User: How can a small protein grip a β-sheet surface where charged arginines sit among greasy tryptophans and valines? The target is an Actinomycetes anti-sigma regulatory factor (Ser/Thr protein kinase).

Target: MTPSERSHASTGGEPAGGWHALDLVPTAPDTGKVRRWTEAVLANLHEDDLVDVLLVVTELVSNVYDHASFPARLKLRRSTDPCLVAVVTEDASPAAPRLKQSTPDSVRSRGMVIVDRLSRRWGVARQAVGKRVWAVVPCPTTS

Starting minibinder: QDWDYYVRKLKDDDDNPSLYEMTFEREDEDGEEIDYTFPFEAKNDEEIEKAREYGLYLIDMLEENAR

Here is the predicted structure of the unmutated complex.
Amino acid sequence: MTPSERSHASTGGEPAGGWHALDLVPTAPDTGKVRRWTEAVLANLHEDDLVDVLLVVTELVSNVYDHASFPARLKLRRSTDPCLVAVVTEDASPAAPRLKQSTPDSVRSRGMVIVDRLSRRWGVARQAVGKRVWAVVPCPTTS
Amino acid sequence: QDWDYYVRKLKDDDDNPSLYEMTFEREDEDGEEIDYTFPFEAKNDEEIEKAREYGLYLIDMLEENAR
Repeated sequence: MTPSERSHASTGGEPAGGWHALDLVPTAPDTGKVRRWTEAVLANLHEDDLVDVLLVVTELVSNVYDHASFPARLKLRRSTDPCLVAVVTEDASPAAPRLKQSTPDSVRSRGMVIVDRLSRRWGVARQAVGKRVWAVVPCPTTS
Repeated sequence: QDWDYYVRKLKDDDDNPSLYEMTFEREDEDGEEIDYTFPFEAKNDEEIEKAREYGLYLIDMLEENAR
């Protein structure tokens, strides 16, 4: 078996399940860098699905810069069957109960409305130190 | 997989479907609490159970990253 189990070919980034992370720089928010990084990570997604993911990424990253404590990072993972993209922001925020609902539709409320509409599910995970805001976005379009 | 869970209705129910919040909790290896919380809509108990099942699937996927 030249057994050809192409071992050297396995160095490709074929495993659809790896997480990719981008550190978010607190002093200079760079939405263009975030967008370009996201597009590179998800280069083989259909453009209609990529647009939805970019909207969710933009809102979650904006929430980090508006509300969170650093260090922070954005993480992405694509899974298949079904096709889903997990979008996660992690930050060092203490677990403080400041999630008061703004009564009026504030900018923060509008951001989560978009995330709720585009995501199959979204939520918050908390640990002893830090939290994650996560959203799972479907990518059903095939060419 | 040893998650405790509970569901809280977020408004008194003049809506159908109603809005709920589901929380899953466990302790990590150091005895510290970890939780996952998400909002969802459901019109009956069957849809609440489906939200629980799907929540567990997603937590398993998300926990693979947390290591």

Reply: The starting binder pairs its third strand with a target strand and lays its helix across the sheet. All structures and binding outcomes here are computed, not measured. Each variant is compared with the parent, the best design so far, and every replacement is in the binder.

User: Briefly, how does Tyr36→Met/Leu62→Tyr change binding?

Reply: Strand residue Tyr36 contacts target Ala125 and Trp134 and hydrogen-bonds to Arg132; helix residue Leu62 also meets that tryptophan. Predicted binding erodes sharply. No reliable pose emerges to show which replacement is responsible.

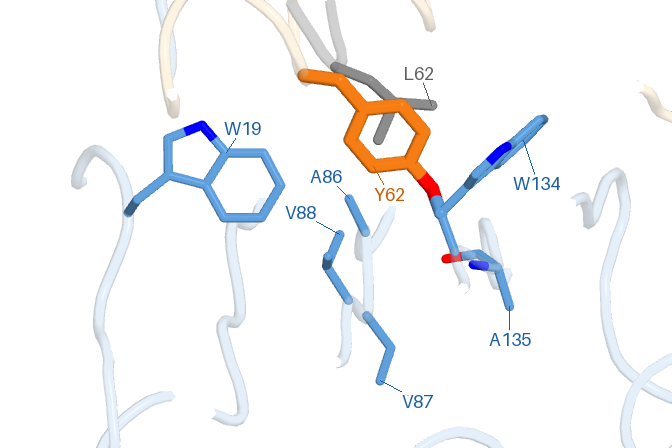
Leu62→Tyr near target Trp19 and Trp134, with the old side chain gray, the new orange and target residues blue. Throughout, dashed lines are the polar contacts of just the one model drawn; the text follows the consensus of the predictions, so the two can differ.

User: Does Phe38→Trp/Leu58→Val strengthen or weaken binding?

Reply: Strand residue Phe38 lies against target Arg121 and Trp134, helix residue Leu58 against target Arg121 and Val136. Binding is predicted to weaken greatly. The pose is uncertain, but the larger ring may not fit.

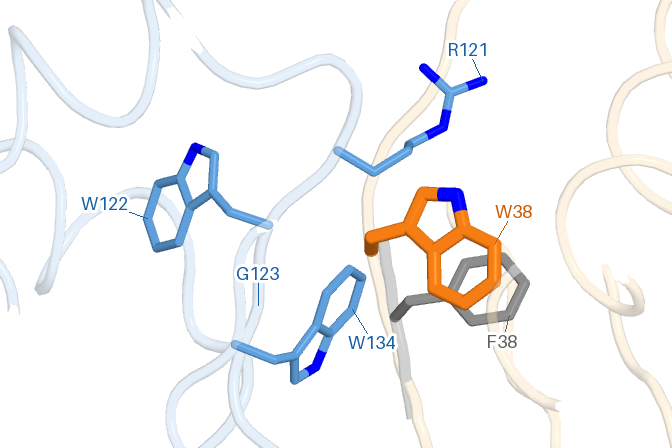
Phe38→Trp near target Arg121 and Trp134.

User: Gain, loss or no change from Asp35→Glu/Ala66→Gln?

Reply: Asp35 makes a backbone hydrogen bond and salt bridge with target Arg126; Ala66, in the tail, grazes target Arg132. A predicted gain, making this the parent. Glu35 keeps the backbone bond, while Gln66 meets target Trp19 and hydrogen-bonds to Lys75. Binder Leu62 and Glu64 also engage that tryptophan as Asn65 lets go, suggesting a better-anchored tail.

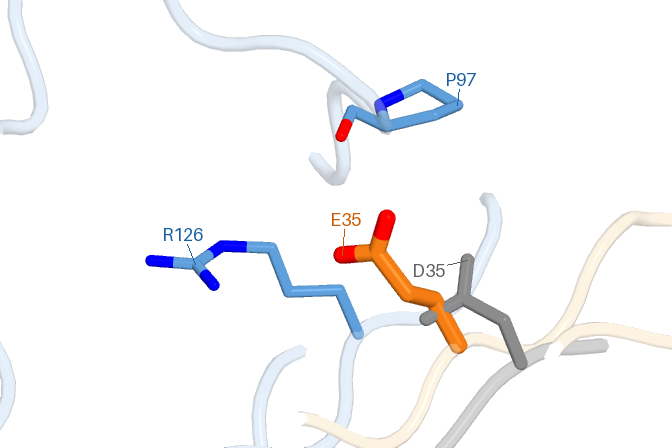
Asp35→Glu near target Pro97 and Arg126.

User: With only Glu33→Tyr/Glu63→His changed, would binding stay the same?

Reply: Strand residue Glu33 skims target Arg126 through Ala128; helix residue Glu63 salt-bridges target Arg132. No, predicted binding decreases. Tyr33 stays peripheral and His63 loses the bridge, the likelier cause.

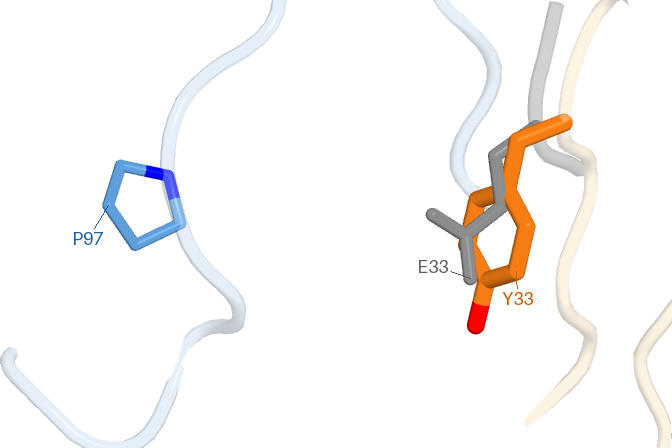
Glu33→Tyr near target Pro97.

User: Say whether Glu63→Asp/Gln66→Arg raises binding.

Reply: Glu63 pairs with target Arg132, and Gln66 holds target Trp19 and Lys75. It doesn't; modelled binding falls. Neither new residue keeps a lasting contact. Aspartate may be too short, and arginine may be repelled by nearby positive charges.

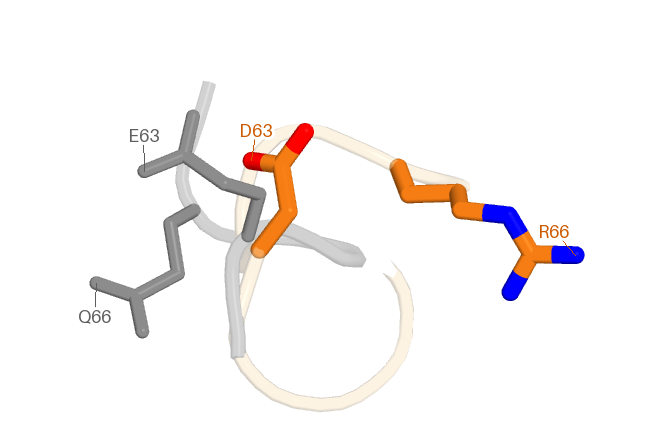
Glu63→Asp/Gln66→Arg, with the old binder overlaid on the new pose.

User: What does Ile34→Asn/Ala51→Tyr do to binding?

Reply: Strand residue Ile34 rests on target Gln127; helix residue Ala51 brushes target Arg121. Predicted binding drops steeply, leaving no dependable pose. Asparagine may destabilize the strand, or tyrosine crowd the helix.

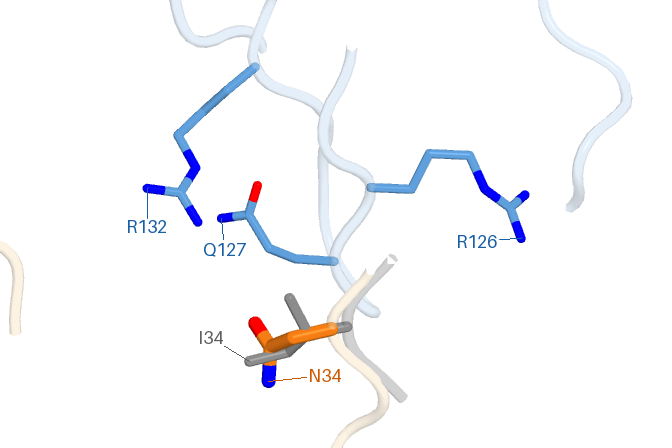
Ile34→Asn near target Arg126, Gln127 and Arg132.

User: Is Leu19→Val/Met61→Gln expected to bind more strongly or weakly?

Reply: Leu19, on the second strand, has no stable target contact. Helix residue Met61 touches target Val136 and hydrogen-bonds through its backbone to Arg77. Much more weakly, by prediction. Val19 stays uninvolved and Gln61 only grazes target Trp19 and Arg77, suggesting that lost hydrophobic packing matters.

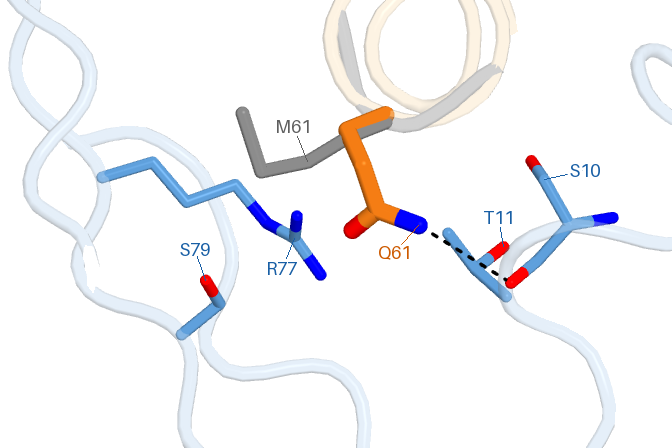
Met61→Gln near target Arg77 and Ser79, with the old binder overlaid on the new pose.

User: Gain, loss or neither from Phe38→Val/Tyr54→Asn?

Reply: Phe38 spans target Arg121 and Trp134; helix residue Tyr54 leans on target Arg120. A large predicted loss. Val38 retains only the tryptophan, and Asn54 meets target Arg121 instead. The smaller side chains probably cover less surface than the rings.

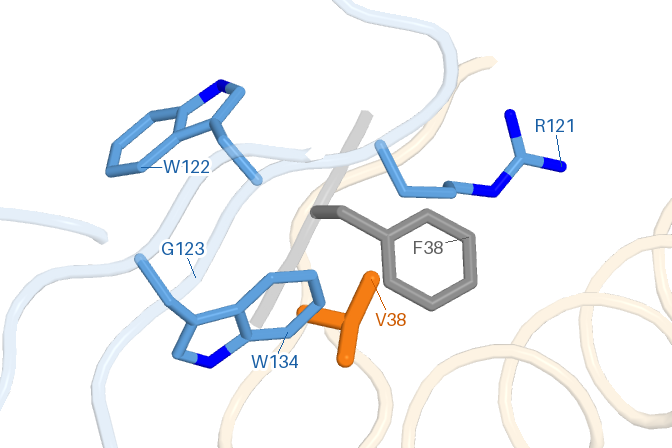
Phe38→Val near target Arg121 and Trp134.

User: Would binding hold steady with just Glu41→Arg/Tyr54→Phe?

Reply: Strand residue Glu41 has no regular partner; Tyr54 contacts target Arg120. No, computed binding increases, and this becomes the parent. Arg41 remains unengaged, Phe54 covers target Arg120 and Arg121, and Leu58 reaches target Trp134, though Met61 leaves target Val136. Dropping the hydroxyl may ease packing, but the charge reversal could also contribute.

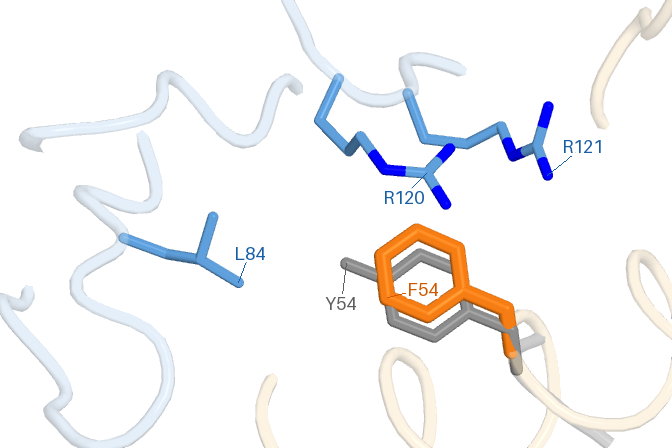
Tyr54→Phe near target Leu84, Arg120 and Arg121.

User: Does Met61→Trp/Arg67→Gln raise binding?

Reply: Met61 now offers only its backbone bond to target Arg77; terminal Arg67 holds nothing consistently. It does in the prediction, and both replacements carry forward. Trp61 keeps that bond and spreads over target Arg77, Arg78, Ser79, Leu84, Ala86 and Val136, while Gln67 merely skims target Arg73 and Lys75. The broad indole ring probably explains the gain.

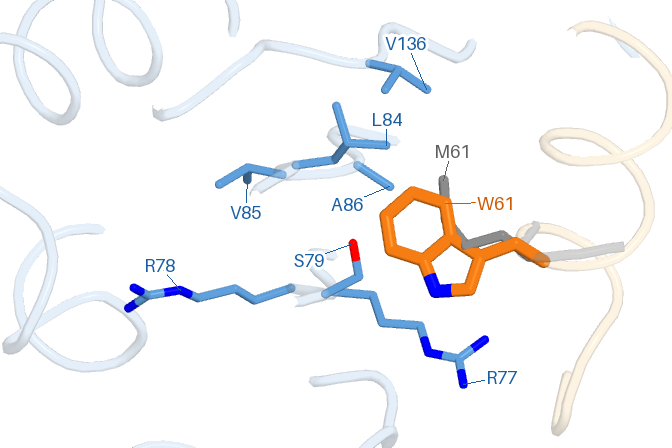
Met61→Trp near target Arg77, Leu84 and Val136.

User: How does Asn16→Gly/Glu33→Leu affect binding?

Reply: Loop residue Asn16 lacks a steady partner, and Glu33 brushes target Arg126 through Ala128. Predicted binding is essentially unchanged, so the parent stays. The new residues are equally detached, suggesting peripheral positions.

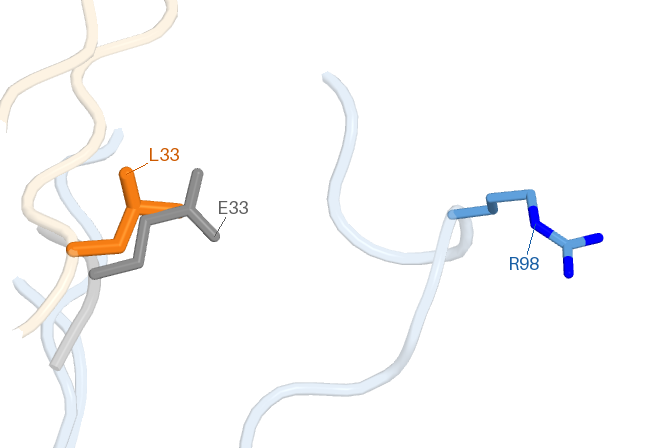
Glu33→Leu near target Arg98.

User: Stronger or weaker with Asp30→Asn/Leu58→Val?

Reply: Loop residue Asp30 is unengaged; Leu58 touches target Arg121 and Val136. Neither; predicted binding is similar. Asn30 stays free, and Val58 settles on target Trp134 and Val136. This tolerance points toward Phe38→Trp in the earlier loss, although the parent differs.

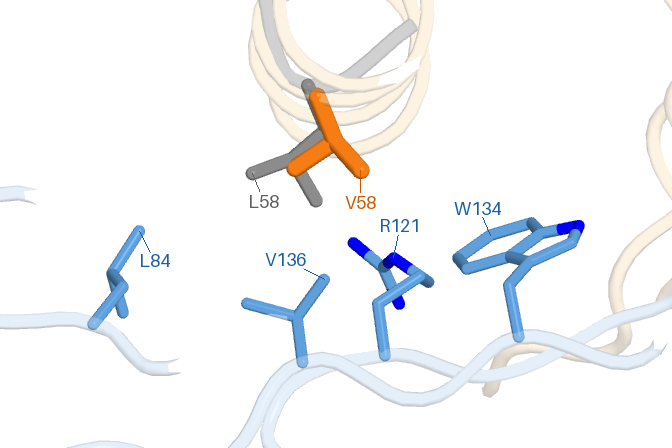
Leu58→Val near target Arg121, Trp134 and Val136.

User: Gain, loss or no change from Glu32→Asn/Glu33→Leu?

Reply: Strand residue Glu32 rests on target Ala128, which Glu33 only skims. No appreciable predicted change. The new residues make the same contacts, so neither charge appears necessary.

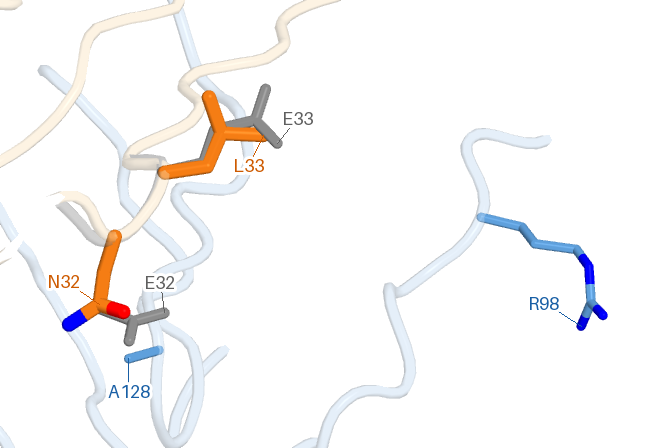
Glu32→Asn/Glu33→Leu near target Arg98 and Ala128.

User: If Leu10→Tyr/Phe40→Tyr were the only difference, would binding match the parent's?

Reply: Leu10, on the first strand, grazes target Lys100 and Ser102; Phe40, on the third, grazes target Arg121. No, it is expected to decrease. Tyr10 hydrogen-bonds to the backbone of target Leu99 and Tyr40 remains marginal, so the contacts don't explain the decline.

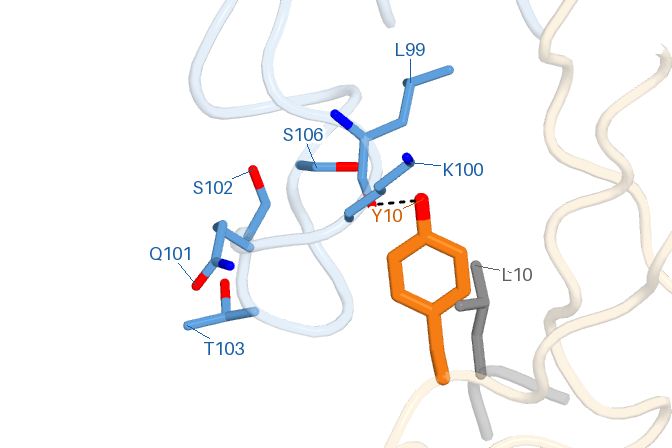
Leu10→Tyr near target Leu99, Lys100 and Ser102.

User: Say whether Glu25→Lys/Glu63→Lys raises binding.

Reply: Glu25, on the second strand, salt-bridges target Arg98, as Glu63 does target Arg132. It doesn't; predicted binding plunges. Both bridges vanish, as does one between binder Glu35 and target Arg98. The arginines probably repel the lysines.

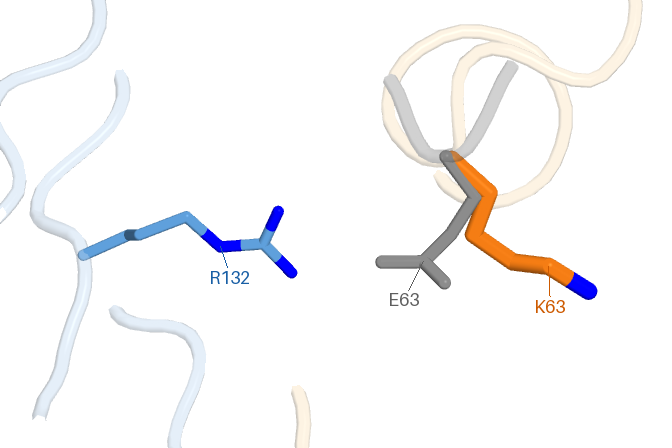
Glu63→Lys near target Arg132.

User: What does Trp61→Glu/Gln66→Val do?

Reply: Trp61 covers the patch around target Leu84; Gln66 contacts target Trp19, Lys75 and Arg132. It severely erodes modelled binding. Glu61 salt-bridges target Arg77, and Val66 hardly reaches target Arg132. The new ion pair apparently cannot repay the lost packing and hydrogen bonds.

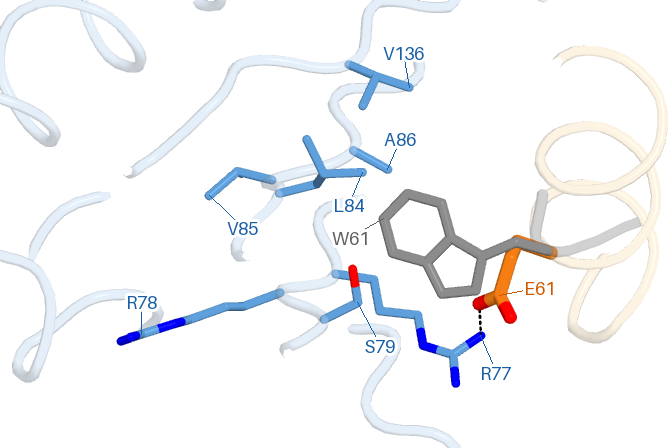
Trp61→Glu near target Arg77, Leu84 and Val136.

User: Does Tyr6→Asp/Leu10→Tyr strengthen or weaken binding?

Reply: On the first strand, Tyr6 hydrogen-bonds to target Arg98 and Leu10 skims target Lys100 and Ser102. Neither; predicted binding stays about level. Asp6 loses contact, while Tyr10 lies against target Thr103 and Pro104. Either the hydrogen bond is dispensable or the new packing offsets its loss, it seems.

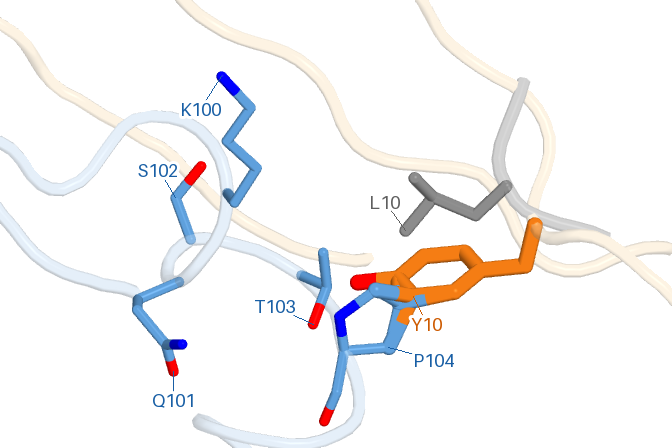
Leu10→Tyr near target Thr103 and Pro104.

User: Gain, loss or neither from Glu25→Gln/Trp61→Gly?

Reply: Glu25 pairs with target Arg98; Trp61 covers target Arg77, Leu84 and their neighbors. A large predicted loss. Gln25 disengages and Gly61 only brushes target Trp19 and Arg77. Removing the ring and the charge may both contribute.

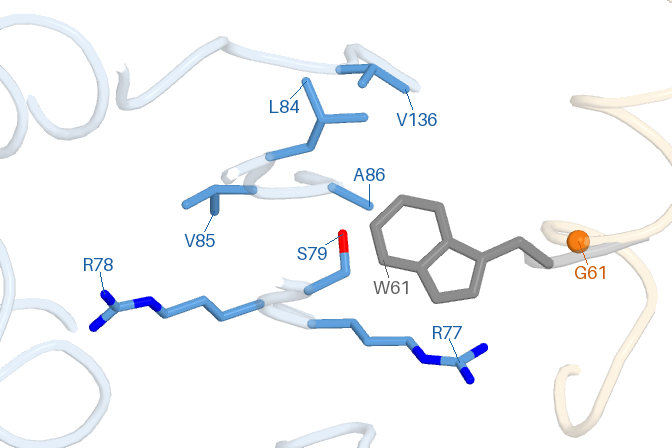
Trp61→Gly near target Arg77, Leu84 and Val136.

User: Which design comes out best?

Reply: The one carrying Asp35→Glu/Glu41→Arg/Tyr54→Phe/Met61→Trp/Ala66→Gln/Arg67→Gln. It is predicted to bind far better than the start, with a confidently modelled interface.

Its sequence: QDWDYYVRKLKDDDDNPSLYEMTFEREDEDGEEIEYTFPFRAKNDEEIEKAREFGLYLIDWLEENQQ

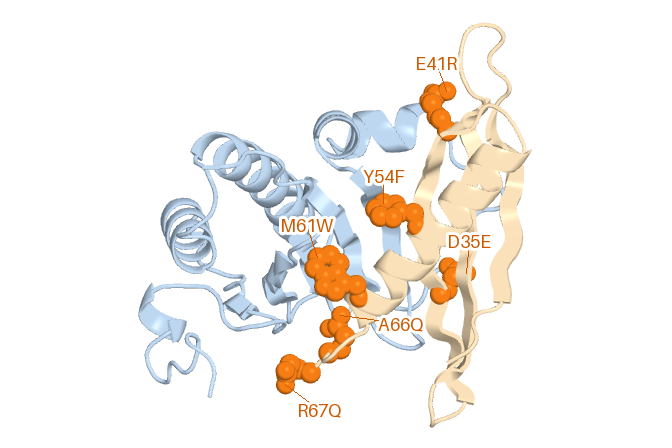
The final complex, target pale blue and binder pale orange, with side chains that differ from the start as orange spheres.

User: What does this target want from a binder?

Reply: The predictions favor a strand whose backbone, at binder positions 35 and 37, pairs with target Arg126 and Val124. Around it, they favor keeping Ile34, and keeping Tyr36, Phe38 and Leu62 against target Trp134. The helix does best with phenylalanine at 54, leucine or valine at 58, and tryptophan at 61 over target Leu84, Ala86 and Val136.

At the edges, glutamates at binder positions 25, 35, 63 and 64 meet target arginines, and Gln66 reaches target Trp19 and Lys75. Positions 16, 30, 32 and 33 look tolerant.

Because the replacements come in pairs, individual roles remain inferences. Still, the predictions argue against resizing the binder's Phe38, putting a small or polar residue at 61, shortening or neutralizing Glu63, and facing the target's arginines with lysines.